Interviewer: The starting design is a nanobody, and its target is a ubiquitin-like domain-containing protein from Lymnaeoidea, possibly just one domain of it.

Target sequence: MMSGDAVRYCRIEFHCQINQRTISLHQADCGTLTRIMNLKKDLENVFGLPPDQQEWYIREIQLHNEQNLQYYGIKDNSGNRNPFKIFVKNR

Starting nanobody: QVQLVESGGGLVQAGGSLRLSCAASGSIYDINYMGWYRQAPGKERELVAAIIGYGNEHYADSVKGRFTISRDNAKNTVYLQMNSLKPEDTAVYYCNFLASTSPDDPGDLDDYWGKGTPVTVSS

The two are predicted to dock like this:
């Protein structure tokens, strides 16, 4: 636990479905104030999709690249907490 | 336990207005998503409007410019102002919250649904 240098992070469980195939699950710690485009770049190899082909959703709501996770109500959940869920589809 | 109660539905002439309310009772720690859905007879339930996060509003194309979603955070209540109503807006309207009742775990989100409030728009 880092004192005085806190960066807001949350554990995300990504539900990723490529070309309507079986959903794969991936977990990552994501900065909540990091722009979503940058998160997509960081996760390109995890999903096997370039950022411009990654569509991220909470329920029916598509997340915009220029926003961050905090904008969508995803808060710091460090400690023993359930991950937030984000669905990922290819374009 | 959390219960959602819709109100404000009814019968209205085309061109008229209604205001739906949905209030949550019980202990809610955090609300991530508030949505209004509707289901007409013989059709699938569809999203009408939603608020996610700190007031980011989303509307179905069929209601844009006519319906307005809003929330009162102090009352854990979501509203749907429905103007310029059309017969095709006739449906049962349901509210949905994605929310945590766990003060230590904001990611422990569950869906809560109301029982629905019928809206009929006559010609």
């Amino acid at each position: 636990m880092m004192s005085g240098d806190a960066v807001r992070y949350c554990r995300i469980e990504f539900h990723c479905q490529i070309n309507q195939r079986t959903i794969s699950l991936h977990q990552a710690d994501c900065g909540t104030l990091t722009r979503i485009m940058n998160l997509k770049k960081d996760l390109e190899n995890v999903f096997g999709l370039p950022p411009d082909q990654q569509e991220w959703y909470i329920r029916e709501i598509q997340l915009h690249n220029e926003q961050n996770l905090q904008y969508y109500g995803i808060k710091d959940n460090s400690g023993n907490r359930n991950p937030f869920k984000i669905f990922v589809k290819n374009r | 336990q959390v219960q959602l109660v819709e109100s404000g539905g009814g019968l209205v002439q085309a061109g008229g207005s209604l205001r739906l309310s949905c209030a949550a009772s019980g202990s809610i720690y955090d609300i991530n998503y508030m949505g209004w859905y509707r289901q007409a007879p013989g059709k699938e339930r569809e999203l009408v409007a939603a608020i996610i996060g700190y007031g980011n509003e989303h509307y179905a194309d069929s209601v844009k410019g006519r319906f307005t979603i809003s929330r009162d955070n102090a009352k854990n209540t979501v509203y749907l102002q429905m103007n310029s109503l059309k017969p095709e807006d006739t449906a049962v309207y349901y509210c949905n919250f994605l929310a945590s009742t766990s003060p230590d775990d904001p990611g422990d989100l569950d869906d809560y649904w109301g029982k629905g409030t019928p809206v009929t728009v006559s010609s």

How does it sit?

Designer: It lies across the target's loops around residues 58 to 61 and 73 to 83, and the short helix holding Tyr71 and Tyr72. Numbering runs sequentially along each chain, without an antibody scheme. The poses and binding outcomes here all come from structure prediction, and none is measured.

The target's Arg59 is surrounded by the binder's Tyr33 from CDR1 and Asn96 and Asp111 from CDR3, while framework Tyr37 hydrogen-bonds to target Glu60. CDR2 covers the target's Ile58, Ile61, Tyr71 and Tyr72, and CDR3 also reaches its Arg81, Asn82 and Phe84.

Interviewer: What does Gly53→Phe do in CDR2?

Designer: It is predicted to impair binding. The glycine only grazes the target's Tyr71, Tyr72 and Gly73, and with phenylalanine the nanobody has no reliable placement. The ring may not suit the starting pose, or the loop may miss glycine's flexibility.

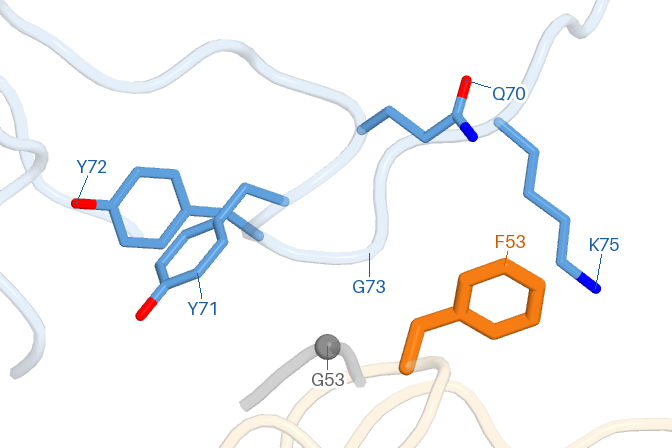
Gly53→Phe beside target Tyr71, Tyr72 and Gly73, with the old side chain gray, the new one orange and target residues blue. Dashes in these pictures mark polar contacts in a single prediction; a bond that most other predictions lack is treated as absent in the text.

Interviewer: How about Asp30→Gly + Tyr33→Phe + Gly53→Asn + Asn56→Arg, across CDR1 and CDR2?

Designer: That candidate is a predicted loss, and its pose is uncertain. It removes Asp30's salt bridge with target Lys75, takes the hydroxyl off the ring lying against target Arg59, and alters residues beside target Tyr71. No single mutation can be blamed.

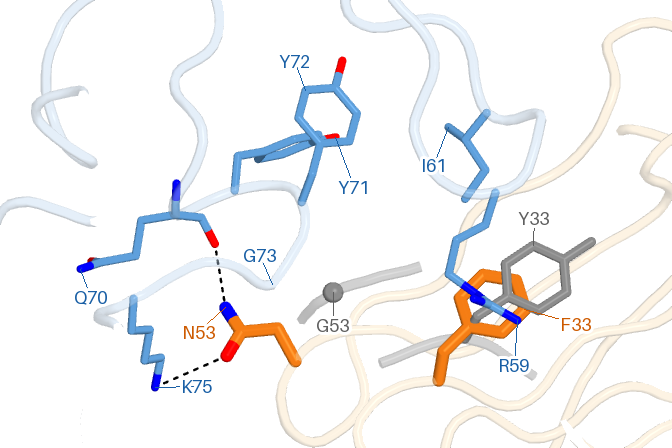
Tyr33→Phe and Gly53→Asn, with target Arg59, Ile61, Tyr71, Tyr72 and Gly73.

Interviewer: And Tyr33→Val alone?

Designer: Predicted binding falls. Tyrosine offers a broad face to the target's Arg59, a common pairing with arginine's flat, charged end. Valine is short and branched, probably unable to cover it, and no dependable pose emerges.

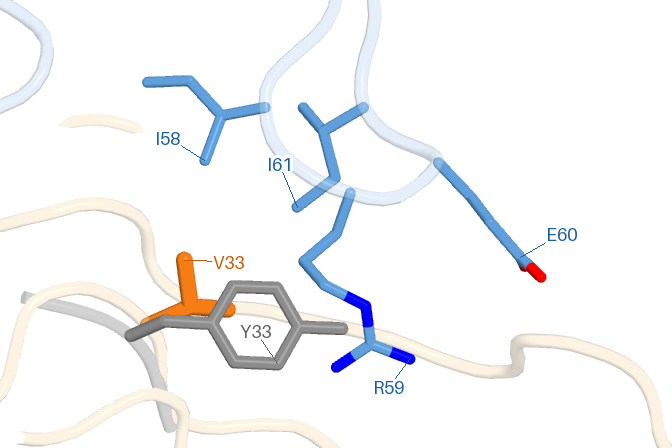
Tyr33→Val near target Ile58, Arg59, Glu60 and Ile61.

Interviewer: What about Tyr33→Ala?

Designer: This is also a predicted loss, with the docking unresolved. Alanine lacks valine's branching, so the likelier problem in both candidates is the missing ring against target Arg59.

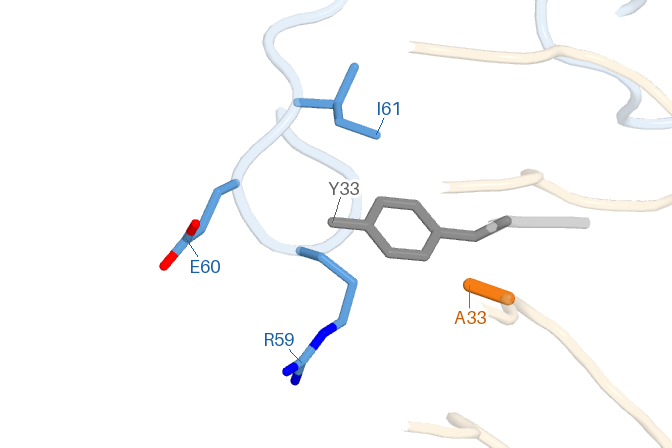
Tyr33→Ala near target Arg59, Glu60 and Ile61.

Interviewer: How does Ile52→Met fare in CDR2?

Designer: Predicted binding is about the same. Isoleucine rests against the target's Ile58 and Tyr72, while flexible methionine keeps Ile58 and trades Tyr72 for Ile61. The binder's Tyr33 gains a hydrogen bond to target Glu60 and its Tyr54 meets target Tyr71, but its Asn32 loses a hydrogen bond to the backbone of target Gly73. These exchanges seem to cancel, and isoleucine stays.

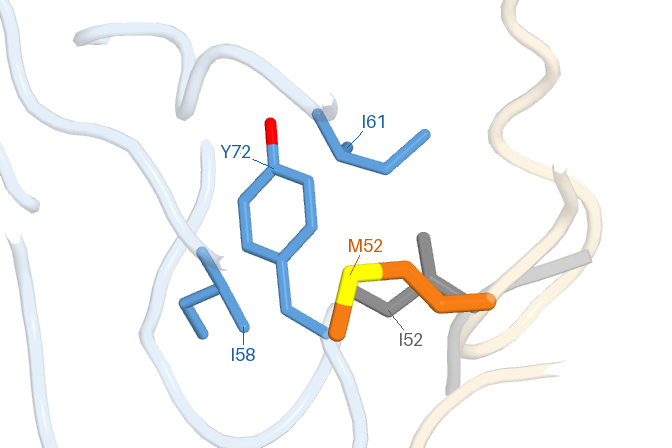
Ile52→Met among target Ile58, Ile61 and Tyr72.

Interviewer: What happens with Asn32→Asp + Asn96→Ile + Asp104→Tyr + Asp105→Asn, in CDR1 and CDR3?

Designer: Together they are predicted to impair binding, and the complex can't be placed with confidence. Asn32, Asn96 and Asp105 hydrogen-bond to the target's Gly73, Arg59 and Asn82 respectively, while Asp104 has no lasting partner. Isoleucine's side chain cannot hydrogen-bond, which is one possible cause among several.

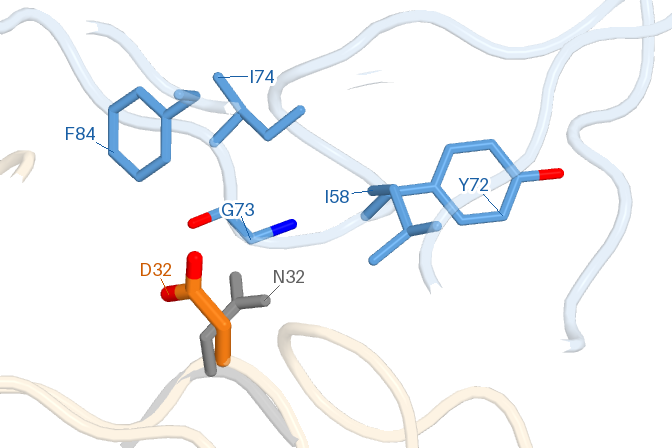
Asn32→Asp laid onto the earlier design's pose, near target Tyr72, Gly73 and Ile74.

Interviewer: Take Asn56→Arg + Pro106→Lys + Asp111→Glu, in CDR2 and CDR3.

Designer: The result is a predicted loss with no clear binding mode. Asn56 lies against target Tyr71, Pro106 brushes target Asp76, Asn77 and Phe84, and Asp111 forms a salt bridge with target Arg59. Glutamate keeps the charge but changes its reach, and the added positive charges might be unwelcome on a site rich in arginine and lysine.

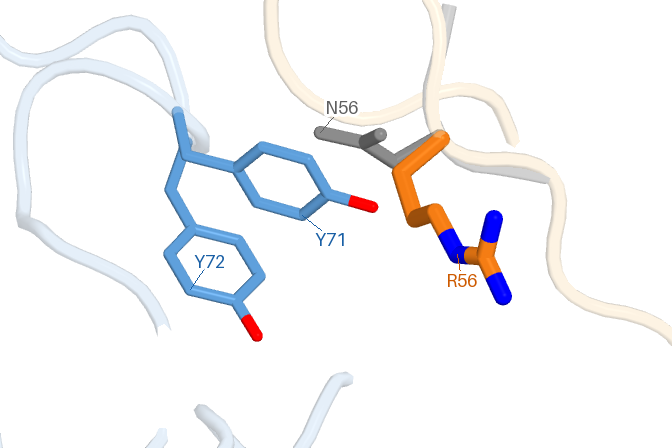
Asn56→Arg laid onto the earlier design's pose, beside target Tyr71 and Tyr72.

Interviewer: What does Asn32→Lys do by itself?

Designer: It is predicted to impair binding. Asparagine's hydrogen bond to the backbone of target Gly73 gives way to an unsettled pose. Lysine may be too long here, or repelled by the target's nearby Lys75.

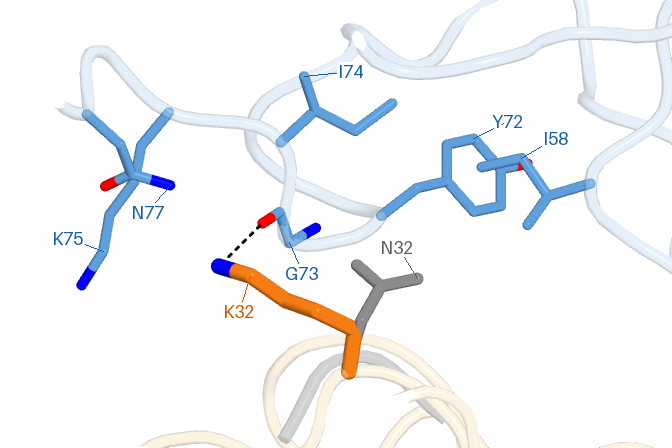
Asn32→Lys near target Gly73, Ile74, Lys75 and Asn77.

Interviewer: And Asn32→Val?

Designer: Predicted binding is essentially unchanged, so asparagine stays. Valine gives up the hydrogen bond and merely skims target Tyr72. That bond therefore looks dispensable, suggesting that lysine's trouble is its length or charge.

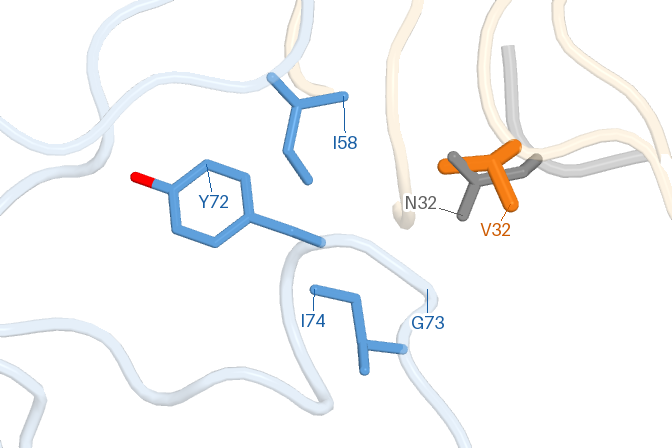
Asn32→Val near target Ile58, Tyr72 and Gly73.

Interviewer: How about Tyr54→Gln + Glu57→Ala + Leu98→Glu, in CDR2 and CDR3?

Designer: This is a predicted gain, and it becomes the working design. The mutated residues' own contacts explain little. Tyr54 grazes target Gln70, Tyr71 and Lys75, whereas glutamine grazes Gly73. Position 57 has no steady partner either way, and position 98 only brushes target Arg59, though glutamate brings a complementary charge.

The pose shifts, however. The binder's His58 now rests on target Tyr71 and Tyr72, and its Gly107 backbone hydrogen-bonds to target Asn82. In return, Asn32 loses its bond to target Gly73, Ile52 leaves target Tyr72, and Asp105 loses a bond to target Asn82.

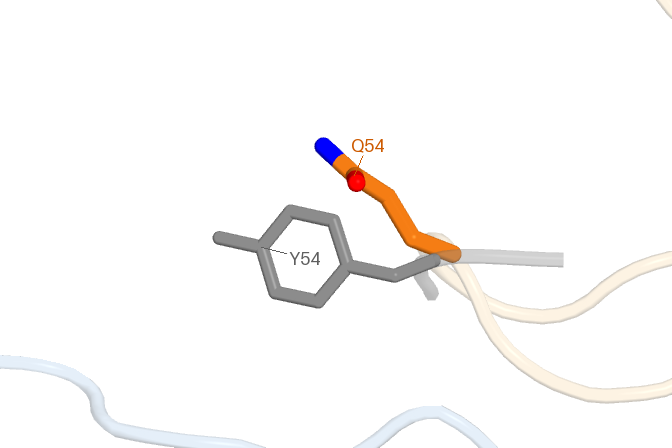
Tyr54→Gln with the old binder laid onto the new pose and no target residue close enough to draw.

Interviewer: From there, what about Asn32→Asp + Tyr33→His + Asp111→Arg?

Designer: That gives a large predicted loss and no trustworthy pose. Asn32 now sits lightly by target Asn82, Pro83 and Phe84, and the other mutations both affect partners of target Arg59. Histidine shrinks the ring against it, and arginine replaces a salt bridge with a like charge. Repulsion is a plausible cause, though it isn't isolated.

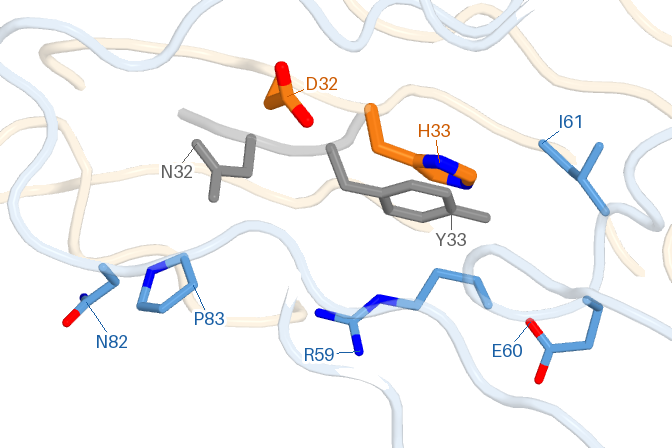
Asn32→Asp and Tyr33→His, with target Arg59, Glu60, Asn82 and Pro83.

Interviewer: What of Tyr29→Gln + Gly53→Tyr + His58→Phe + Gly107→Tyr, spanning all three CDRs?

Designer: The set is predicted to improve binding and is carried forward. Where Gly53 only skims target Gly73, tyrosine nestles against the target's Ile58, Gly73, Ile74 and Phe84 and hydrogen-bonds to its Lys85 backbone. Phe58 keeps histidine's contacts with target Ile61, Tyr71 and Tyr72. Tyr107 lies on target Pro83, replacing glycine's bond to Asn82, and position 29 goes from no steady contact to brushing target Arg81.

Elsewhere, the binder's Ile52 regains target Tyr72 and its Gln54 bonds backbone to backbone with target Gly73, while Asn56 stops resting on target Tyr71.

Tyr53 is a tempting explanation, but the credit belongs to the group. The contrast with phenylalanine at that position could reflect the hydroxyl, the shifted pose or the accompanying mutations.

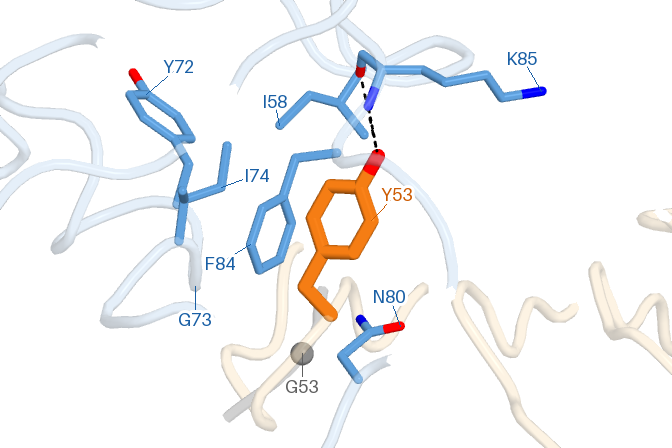
Gly53→Tyr among target Ile58, Gly73, Ile74, Phe84 and Lys85.

Interviewer: How does Ile52→Val + Phe58→Leu + Pro103→Thr + Asp104→Ser do?

Designer: Predicted binding drops sharply, and the nanobody's position becomes unclear. Ile52 and Phe58 together cover the target's Ile58, Ile61, Tyr71 and Tyr72, so smaller side chains may leave gaps. In CDR3, Pro103's backbone hydrogen-bonds to target Arg81, which Asp104 also grazes, and losing proline's rigidity could loosen that loop.

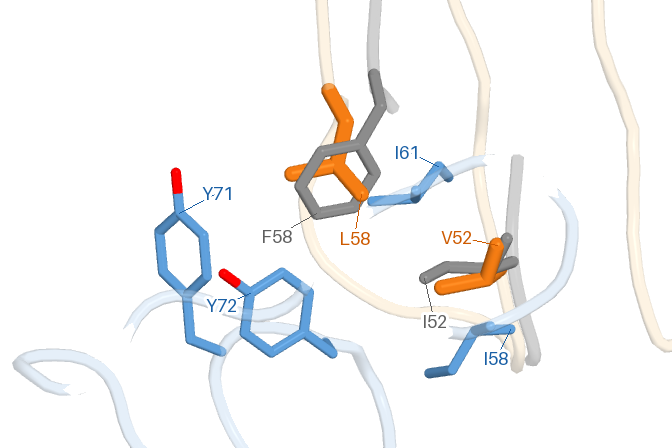
Ile52→Val and Phe58→Leu, with target Ile58, Ile61, Tyr71 and Tyr72.

Interviewer: And Ser100→Asp in CDR3?

Designer: There is no real change in predicted binding, so serine stays. Serine hardly reaches target Asn82, while aspartate lies against it, hydrogen-bonds to it and forms a salt bridge with target Arg81. The contacts don't explain the flat result, though charged groups do pay a price for leaving water.

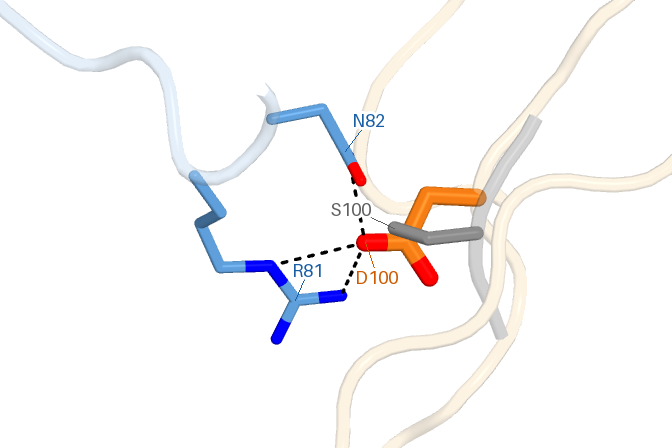
Ser100→Asp beside target Arg81 and Asn82.

Interviewer: What comes of Tyr53→Trp + Pro106→Met + Leu109→Phe?

Designer: A predicted loss, with a shifted pose. Tryptophan keeps target Phe84 and meets Arg81, but gives up tyrosine's contacts with Ile58, Gly73, Ile74 and the Lys85 backbone. Pro106 and Leu109 sit snugly on target Arg81 and Asn82 respectively, while their replacements only skim that loop. The binder's Pro103 also loses its bond to Arg81. The added bulk seems to fit poorly, though the individual effects can't be separated.

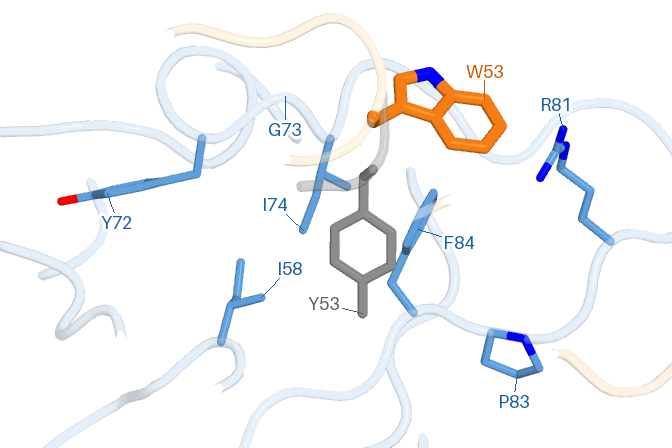
Tyr53→Trp with target Ile58, Gly73, Ile74, Arg81 and Phe84.

Interviewer: What about Asn56→Gly in CDR2?

Designer: It brings a large predicted gain and becomes the working design. Asparagine hydrogen-bonds to the backbone of target Tyr71, whereas glycine only grazes Tyr71, Tyr72 and Gly73. The binder's Phe58 also leaves both target tyrosines, while its Asn32 gains a hydrogen bond to target Asn82 and framework Leu47 meets target Ile61.

Those trades don't obviously explain so large a gain. Glycine may relieve crowding or allow a more comfortable turn in CDR2.

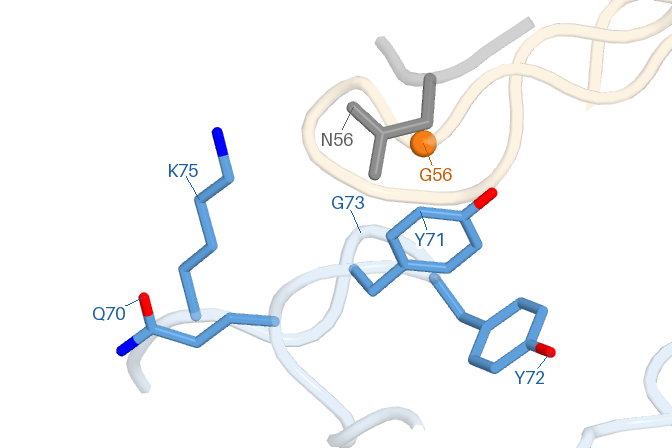
Asn56→Gly beside target Tyr71, Tyr72 and Gly73.

Interviewer: Which design is best overall?

Designer: That one, with a large predicted gain over the start, although confidence in its interface is only moderate. It carries Tyr29→Gln + Gly53→Tyr + Tyr54→Gln + Asn56→Gly + Glu57→Ala + His58→Phe + Leu98→Glu + Gly107→Tyr.

Final nanobody: QVQLVESGGGLVQAGGSLRLSCAASGSIQDINYMGWYRQAPGKERELVAAIIYQGGAFYADSVKGRFTISRDNAKNTVYLQMNSLKPEDTAVYYCNFEASTSPDDPYDLDDYWGKGTPVTVSS

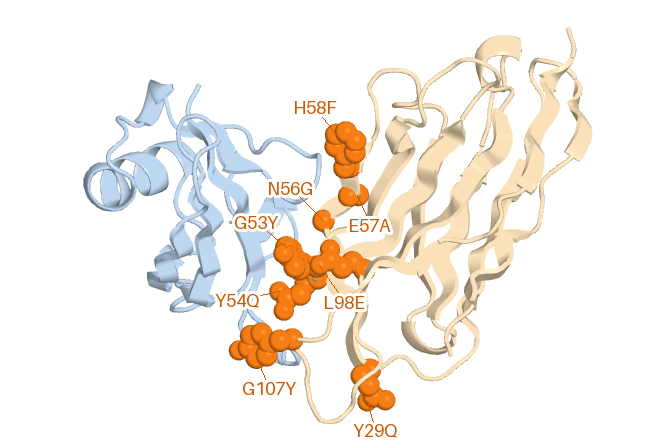
The whole final complex, with the target pale blue, the binder pale orange and side chains that differ from the start as orange spheres.

Interviewer: So what does this target want from a binder?

Designer: The predictions favor a ring and complementary polar groups around the target's Arg59. In the final model, the binder's Tyr33 lies against it, Tyr37 and Asn96 hydrogen-bond to it, and Glu98 and Asp111 form salt bridges, with Glu98 also reaching target Lys85.

They favor hydrophobic cover for the target's Ile58 and Ile61, supplied by Leu47, Ile52 and Phe58. Tyr53 fits against target Ile74 and Phe84, with Gln54 bonding to the backbone nearby, and position 56 does best as glycine. Along the target's Arg81 to Pro83, the model uses Asp30's charge, Asn32's amide, backbone bonds from CDR3 and close contact from Pro106, Tyr107 and Leu109.

The predictions disfavor small side chains at binder position 33 and lysine at 32. Less certainly, since the mutations come in groups, they argue against added positive charge, trimming positions 52 and 58, and extra bulk at 53, 106 and 109. Above all, they favor overall fit, because an added salt bridge can bring no predicted gain, while removing a side chain can bring a large one.